A cysteine at the start of a helix marked the site on the target, a peptidase C39 domain-containing protein from Candidatus Harrisonbacteria bacterium CG10_big_fil_rev_8_21_14_0_10_40_38. The 93-residue minibinder approached it with its second and third helices and a C-terminal tail. All structures and binding outcomes described here were computed, and none was measured.

Target sequence: MSLKIPYQKQENDYYCGPAVLSMALGYFGKKISQKEIAKITKTKPPPYGTRNSEIVKFPKKFGFKSVVKKNATIKDIEESLKKKYPIIVNYVEPEDEIGHFAIVKGLTKNKIILYDPWHGPSFSLERKDFLKRWHNHRNTIKRWILKIYPK

Starting binder sequence: QLSSEDTKNLRKEFLAKASALTSLARAIKSSGLSSETKKAAAEFLAKAIRIVAKEYGKKDPNSDFYRRNQRRFIRFIRQNFYFDEDDDDYFFQ

A model of the two together, with the target as the first chain:
């Protein structure tokens, strides 16, 4: 099962938050640039980035429901994909081991496929590897997802 | 196009500078400086590595070596310094 979203590469090295928000709202037909999102979410250069709280608040400003789940499962991802809703995940990406945002594109038996604003429109990870990486950079927030859907 | 030897020399130069910044970061972390002073110093070091990586990247524009090492230095900074009570509110990349 998979989701079709117009892919966007992040415009610079700290825009993964703005990029996933721009893609998610673009899925619903709302065109908002990464630069404008970065202003609204108060995105800051390294060592910062975009606050989780700002990621969560942003879709609500455009009339969408924005719902966080921690300690989520692959089943939660499957259910949202069946409903055709974008899901933002926070994980430690394998290239540089950095905390990162991506949108779930799809699932296969053994893999998760991501719209990853750094790695590409079909970035594939083994499910076991994704599960080990499915946490924030300090490993204090585990299996975090943000679900975005219309009211 | 740079030769293989030229590329190795540039990377060694950059890594020497990154190592110096890493050593300074460790000294600041282990110091008796206030949390606020350590945070400010860490922000400065993050800016410094981004500048150095940009300048070295200009010399070898087809390589992602400097960008990747700069990002790994930022990861090191985020792991070793506290920037916010709710540090989990920040992501970069």
């Amino acid at each position: 099962m998979s989701l079709k979203i117009p892919y966007q590469k992040q415009e610079n090295d700290y825009y993964c938050g703005p990029a996933v928000l721009s893609m998610a709202l673009g899925y619903f037909g709302k065109k908002i640039s990464q630069k404008e999102i970065a202003k609204i979410t108060k995105t800051k250069p390294p060592p910062y980035g975009t606050r989780n709280s700002e990621i969560v608040k942003f879709p609500k400003k455009f009339g969408f429901k924005s719902v966080v789940k921690k300690n989520a499962t692959i089943k939660d991802i499957e259910e949202s994909l069946k409903k055709k809703y974008p899901i933002i995940v926070n994980y430690v990406e394998p290239e540089d081991e950095i905390g990162h945002f991506a949108i779930v594109k799809g699932l296969t038996k053994n893999k998760i496929i991501l719209y990853d604003p750094w790695h590409g429109p079909s970035f594939s990870l083994e499910r076991k590897d994704f599960l080990k990486r499915w946490h924030n950079h300090r490993n204090t927030i585990k299996r975090w997802i943000l679900k975005i859907y219309p009211k | 196009q740079l030769s293989s030897e030229d590329t190795k020399n540039l990377r060694k130069e950059f890594l020497a500078k990154a190592s110096a910044l890493t050593s300074l970061a460790r000294a600041i972390k282990s110091s008796g400086l206030s949390s606020e002073t350590k945070k400010a110093a860490a922000e400065f070091l993050a800016k410094a590595i981004r500048i150095v990586a940009k300048e070295y990247g200009k010399k070898d524009p087809n390589s992602d070596f400097y960008r990747r090492n700069q990002r790994r230095f930022i990861r090191f900074i985020r792991q070793n310094f506290y920037f916010d009570e709710d540090d989990d509110d920040y992501f970069f990349q």

Each variant was built on, and compared with, the best design so far, termed the reference. All changes were made in the binder.

## F83L/D87T

The F83L/D87T variant was predicted to bind far more loosely than the reference. In the tail, F83 had rested against target P47 and Y48, while D87 had formed a salt bridge with target R138. Leucine offers no flat aromatic face and threonine no charge, so either change could have been responsible. The variant had no reliable pose from which to judge.

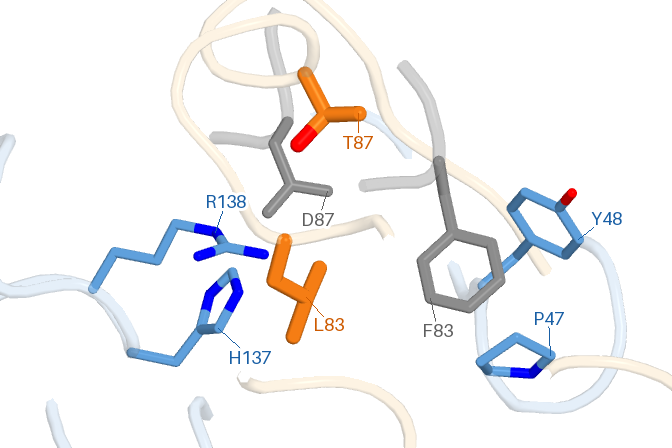
F83L/D87T laid onto the reference pose near target P47, Y48 and R138, with old side chains in gray, new ones in orange and target residues in blue. Only one of the repeated predictions is pictured each time, with dashes for its possible hydrogen bonds; a bond that most other predictions lack is treated as absent in the text.

## R72Y/R75K

Applied to this binder, R72Y/R75K was predicted to be highly detrimental. Both arginines lay in the third helix. R72 had paired with target D96 and hydrogen-bonded to the backbone of E95, while R75 had bonded to the target's E97 backbone and lain against E97 and I98. Tyrosine removes a charge that suits this acidic stretch, and lysine has fewer hydrogen-bond donors than arginine. The variant's placement was uncertain, and the two effects could not be separated.

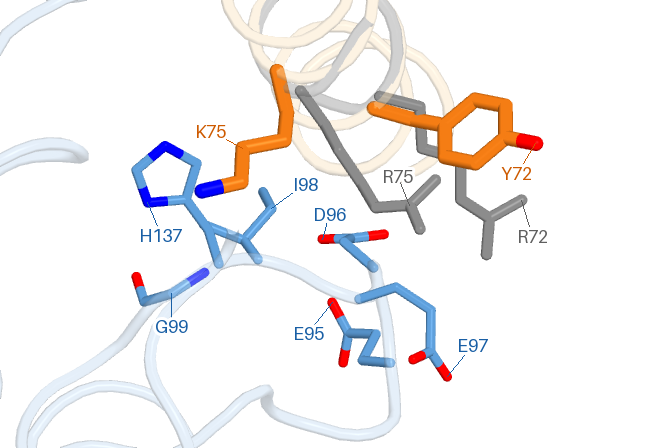
R72Y/R75K laid onto the reference pose beside target E95, D96, E97 and I98.

## E43D

With E43D, predicted affinity fell sharply. From the second helix, E43 had both hydrogen-bonded to target Y48 and packed against it. Aspartate keeps the charge but is one methylene shorter. Although no dependable pose emerged, the result suggested that the carboxylate needed its full reach to meet the tyrosine.

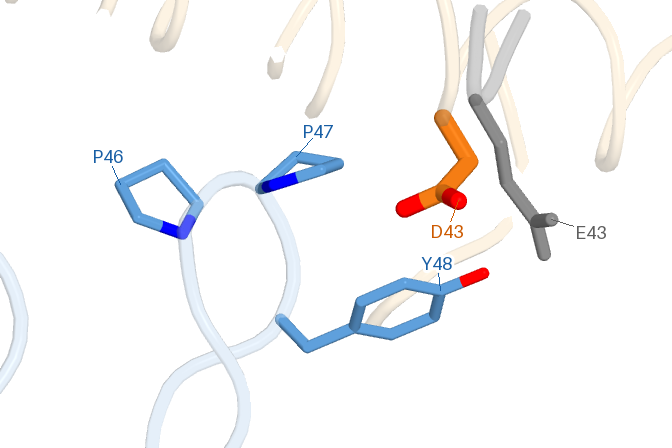
E43D with target P46, P47 and Y48.

## I77N

The modelled interaction of the I77N variant lost much of the reference's strength. I77, in the third helix, had only grazed target P47, and the variant could not be placed with confidence. So slight a contact did not explain the loss. Asparagine is polar and a poor helix former, and it may have unsettled the binder itself.

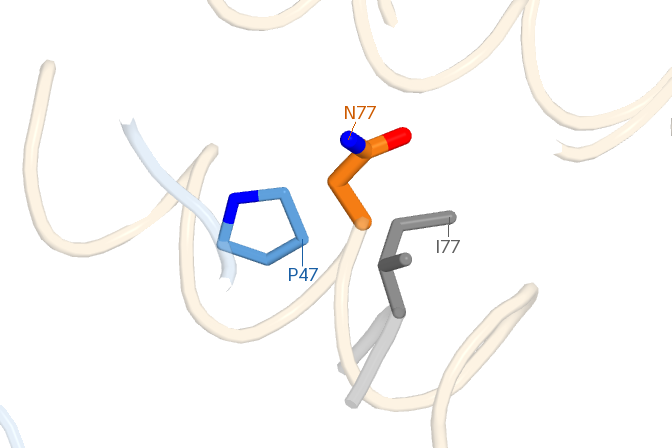
I77N beside target P47.

## D87Q/D89E

D87Q/D89E was expected to give a much weaker binder, and its position on the target was unresolved. In the reference tail, D87 had paired with target R138. D89 had made backbone hydrogen bonds with target R51 and N52, a salt bridge with R51 and a hydrogen bond to S53. Both replacements were longer and might have fitted this polar patch poorly, but neither was tested alone.

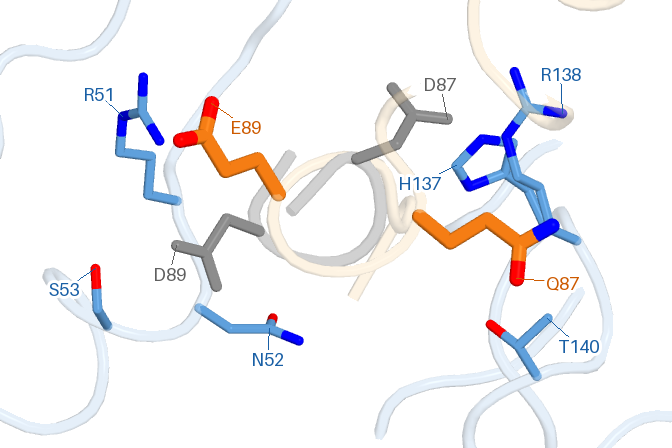
D87Q/D89E laid onto the reference pose near target R51, N52, S53 and R138.

## K39R/D84N

K39R/D84N was predicted to be roughly neutral for binding. At position 39, in the second helix, arginine brushed target Y48 much as lysine had. In the tail, N84 gave up the salt bridge of D84 to target R51 and retained only a faint contact. Elsewhere, binder I77 settled against target P47, and binder R71 exchanged its hydrogen bond to the target's D13 backbone for a salt bridge with target E93. The charge at position 84 thus appeared dispensable, and the reference was kept.

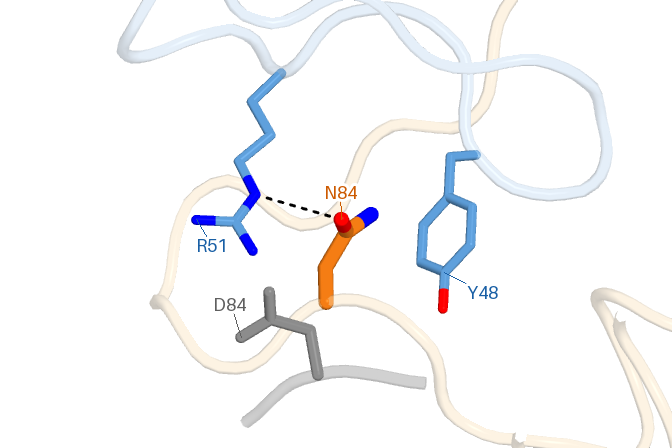
D84N with target Y48 and R51.

## A46L

Computed affinity was greatly diminished by A46L. A46, in the second helix, had packed directly against target P47. No trustworthy pose was obtained with leucine. The likeliest reading was that the helix lay too close to the proline ring to admit a branched side chain of that size.

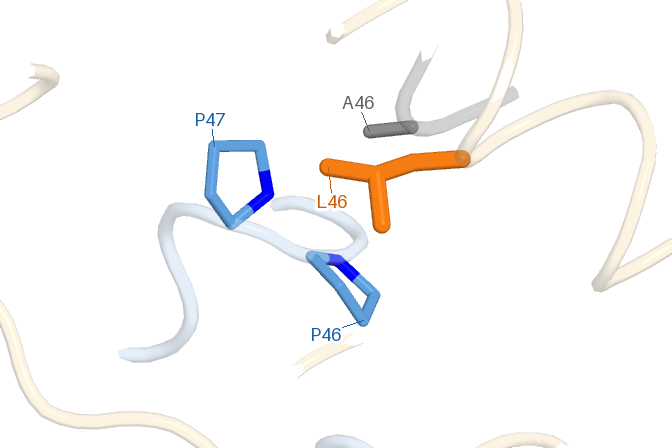
A46L beside target P46 and P47.

## R50K/R68K

The interaction made by R50K/R68K was predicted to lose considerable strength. R50, in the second helix, had formed a salt bridge with target D13 and leaned on P46. R68, in the third, had paired with target E95 and D96 and bonded to the E95 backbone. Since both positions stayed positive, the reach or broad bonding surface of arginine probably mattered at one or both. The pose was too uncertain to show which.

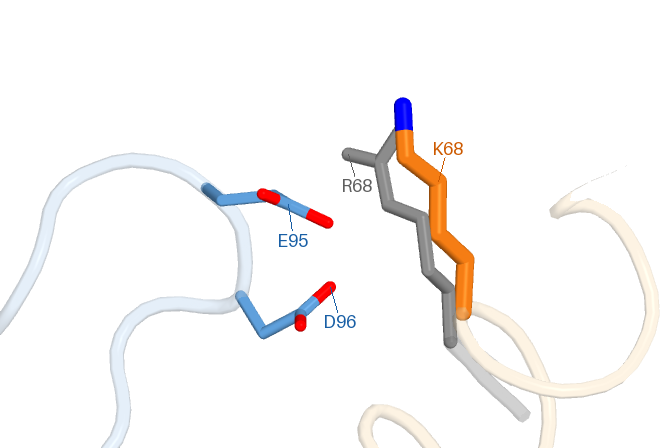
R68K beside target E95 and D96.

## D89N

The D89N variant was predicted to bind on a par with the reference, which remained unchanged. N89 kept the backbone hydrogen bond with target N52 but lost the aspartate's contacts with target R51 and S53. In the third helix, R67 gained a salt bridge to target D96, while R68 lost one to target E95. Position 89 evidently did not need a charge, and its backbone bond may have counted for more.

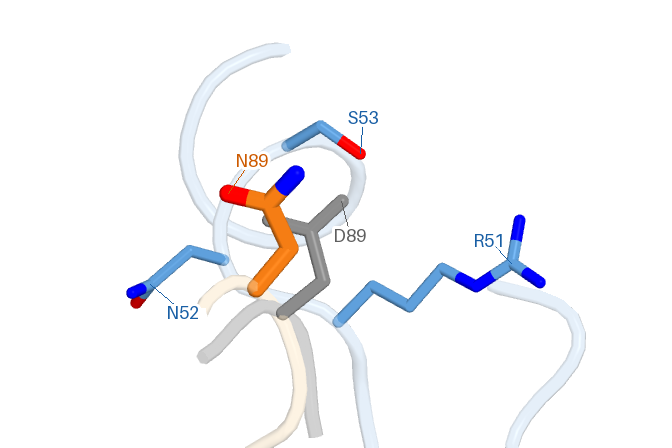
D89N with target R51, N52 and S53.

## K39R/Q79F

In this binder, K39R/Q79F was computed to be strongly detrimental, leaving no well-defined pose. K39 had made only glancing contact with target Y48, as had Q79, in the third helix, with target R138. Because K39R had been tolerated alongside D84N, suspicion fell on the bulky, nonpolar phenylalanine, although the contacts offered no explanation.

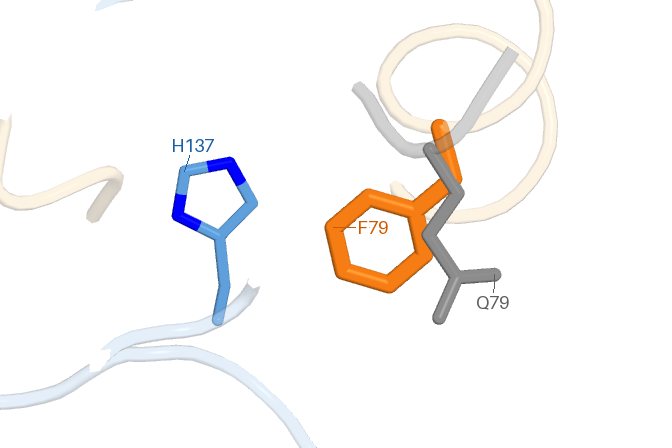
Q79F laid onto the reference pose near target H137.

## R71V

Predicted affinity improved with R71V. From the third helix, R71 had reached the backbone of target D13, paired with target D96 and lain against I98 and W118. Valine kept only nonpolar packing against target D96 and I98. Binder R67 gained a salt bridge to D96, R68 and R72 each lost an ionic contact with the acidic stretch, and binder D88 formed hydrogen bonds with target S53. A compact side chain may have suited I98 while easing the crowding among the binder's arginines. This variant became the reference.

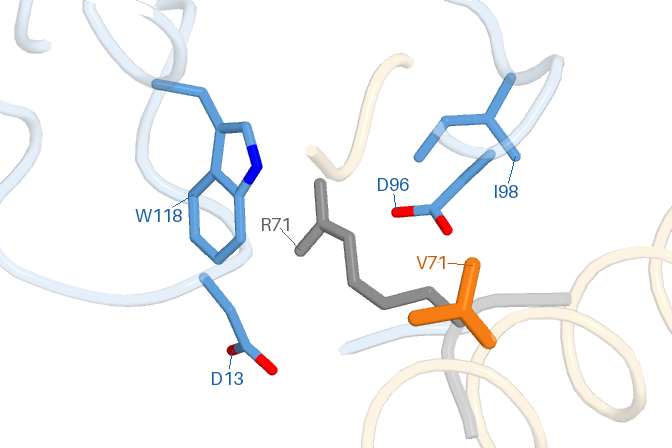
R71V with target D13, D96, I98 and W118.

## F81E

The F81E variant lost a great deal of modelled binding strength and had no credible pose. F81, near the start of the tail, was only marginally in contact with target R138 in the reference, so the interface did not account for the result. The ring may have supported the binder's own structure in a way that a charged glutamate could not.

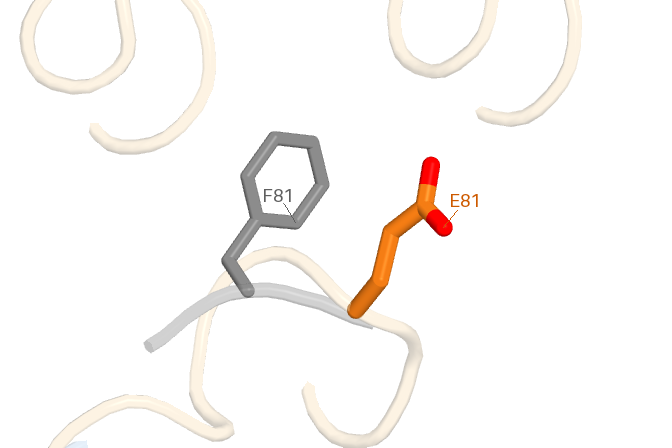
F81E, with no target residue close enough to be drawn.

## Y82V

Y82V was expected to bind about as tightly as the reference and was not carried forward. Neither tyrosine nor valine at this tail position made a persistent contact with the target. Hydrogen bonds from binder D88 to the target's S53 backbone and from binder Q93 to target D96 disappeared at little apparent cost.

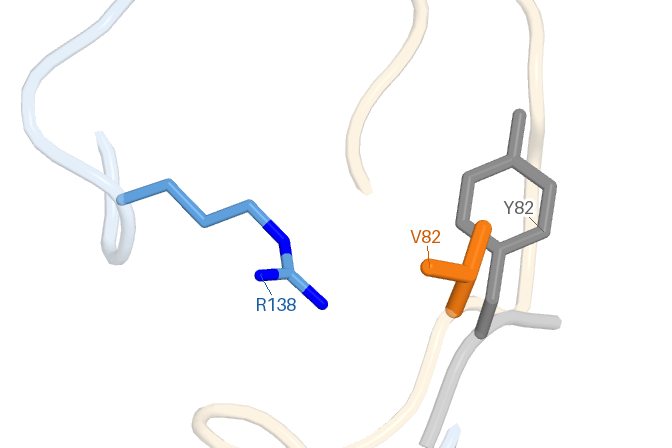
Y82V near target R138.

## E43M

Applied to the reference, E43M was predicted to be very damaging to binding, and the variant could not be positioned reliably. Methionine is long enough to pack against target Y48, but it is a poor substitute for a carboxylate as a hydrogen-bond acceptor. Taken with E43D, this suggested that the tyrosine required both the length and the polar tip of glutamate.

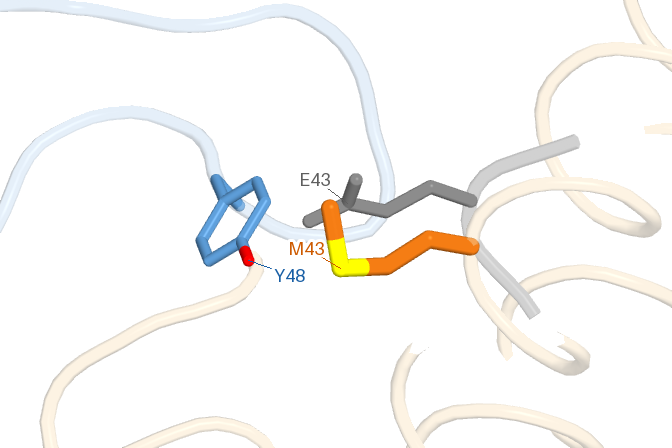
E43M beside target Y48.

## D87G/Q93G

Computed affinity rose with D87G/Q93G. In the current reference, D87 only skimmed target I141 and no longer paired with R138, and G87 was similarly peripheral. The terminal Q93 had made backbone bonds with target Q10, C16 and H100, hydrogen-bonded to D96 and packed among target E93, I98, H100 and W118. G93 shed the side-chain contacts, kept the bond to Q10 and formed a backbone bond with target G99.

Binder D88 also gained a salt bridge with target R51 as binder D86 lost one, and D88 bonded to the target's N52 backbone. The glycines may have let the tail seat more comfortably, but neither could be credited alone. Both were carried into the new reference.

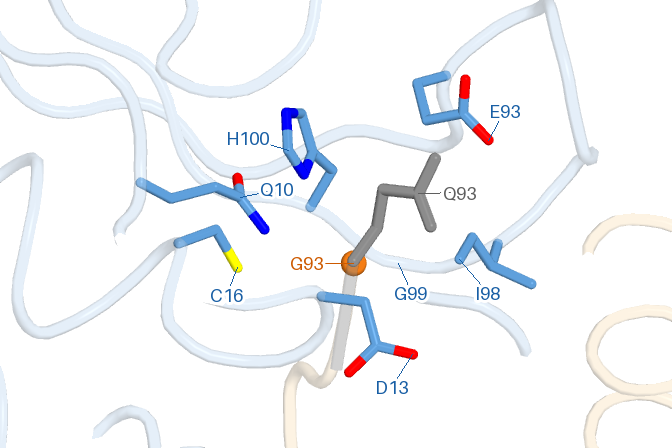
Q93G with target Q10, C16, I98, G99 and H100.

## F91Q

The interaction made by F91Q was predicted to gain strength over the reference. F91, in the tail, had occupied a partly polar pocket lined by target N52, N90, G99, H100, F101 and N136. Glutamine preserved the backbone bond with target T50 and much of the packing, and it added hydrogen bonds to target N52, N90 and the H137 backbone. It presumably satisfied polar groups that the phenyl ring had merely covered. Binder F92 and D89 gained bonds to the backbones of target G99 and R138, respectively, while binder R78 and D89 lost hydrogen bonds to target H137. The change was retained.

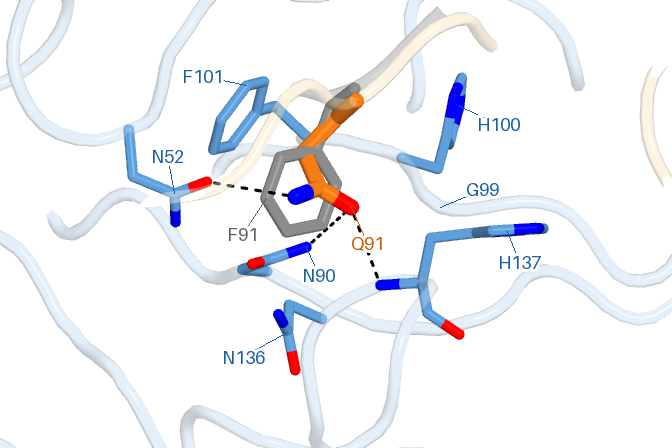
F91Q with target N52, N90, G99, F101, N136 and H137.

## The resulting design

The best design carried R71V/D87G/F91Q/Q93G. It had a confidently modelled interface and was predicted to bind far better than the starting binder.

Final binder sequence: QLSSEDTKNLRKEFLAKASALTSLARAIKSSGLSSETKKAAAEFLAKAIRIVAKEYGKKDPNSDFYRRNQVRFIRFIRQNFYFDEDGDDYQFG

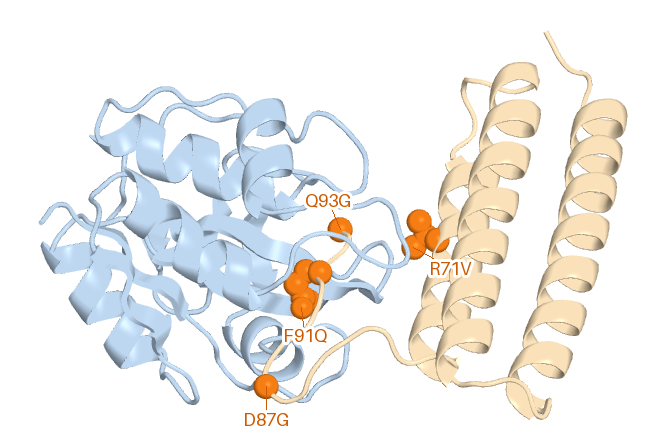
The final complex, with the target in pale blue, the binder in pale orange and side chains that differ from the start as orange spheres.

Around the target's P46, P47 and Y48 loop, the predictions favored a close fit: glutamate at binder position 43, a small alanine at 46, and nonpolar packing from I74, I77 and F83. The target's D13 and E95 to E97 were met by binder arginines, including R50, R67 and R75, whereas position 71, facing target I98, did better with a compact hydrophobic residue.

In the tail, the predictions favored backbone hydrogen bonding from binder residues 89 and 91 to 93, leading to target C16. Glutamine at 91 suited the asparagine-lined pocket, and the glycines at 87 and 93 were favored as a pair. Binder D88 and Y90 engaged target R51, while the charges at 84 and 89 had appeared optional when tested. The predictions argued against shortening or removing the acid at 43, adding bulk at 46, placing asparagine at 77 or glutamate at 81, and replacing the arginine pairs at 50 and 68 or 72 and 75, even where lysine preserved the charge.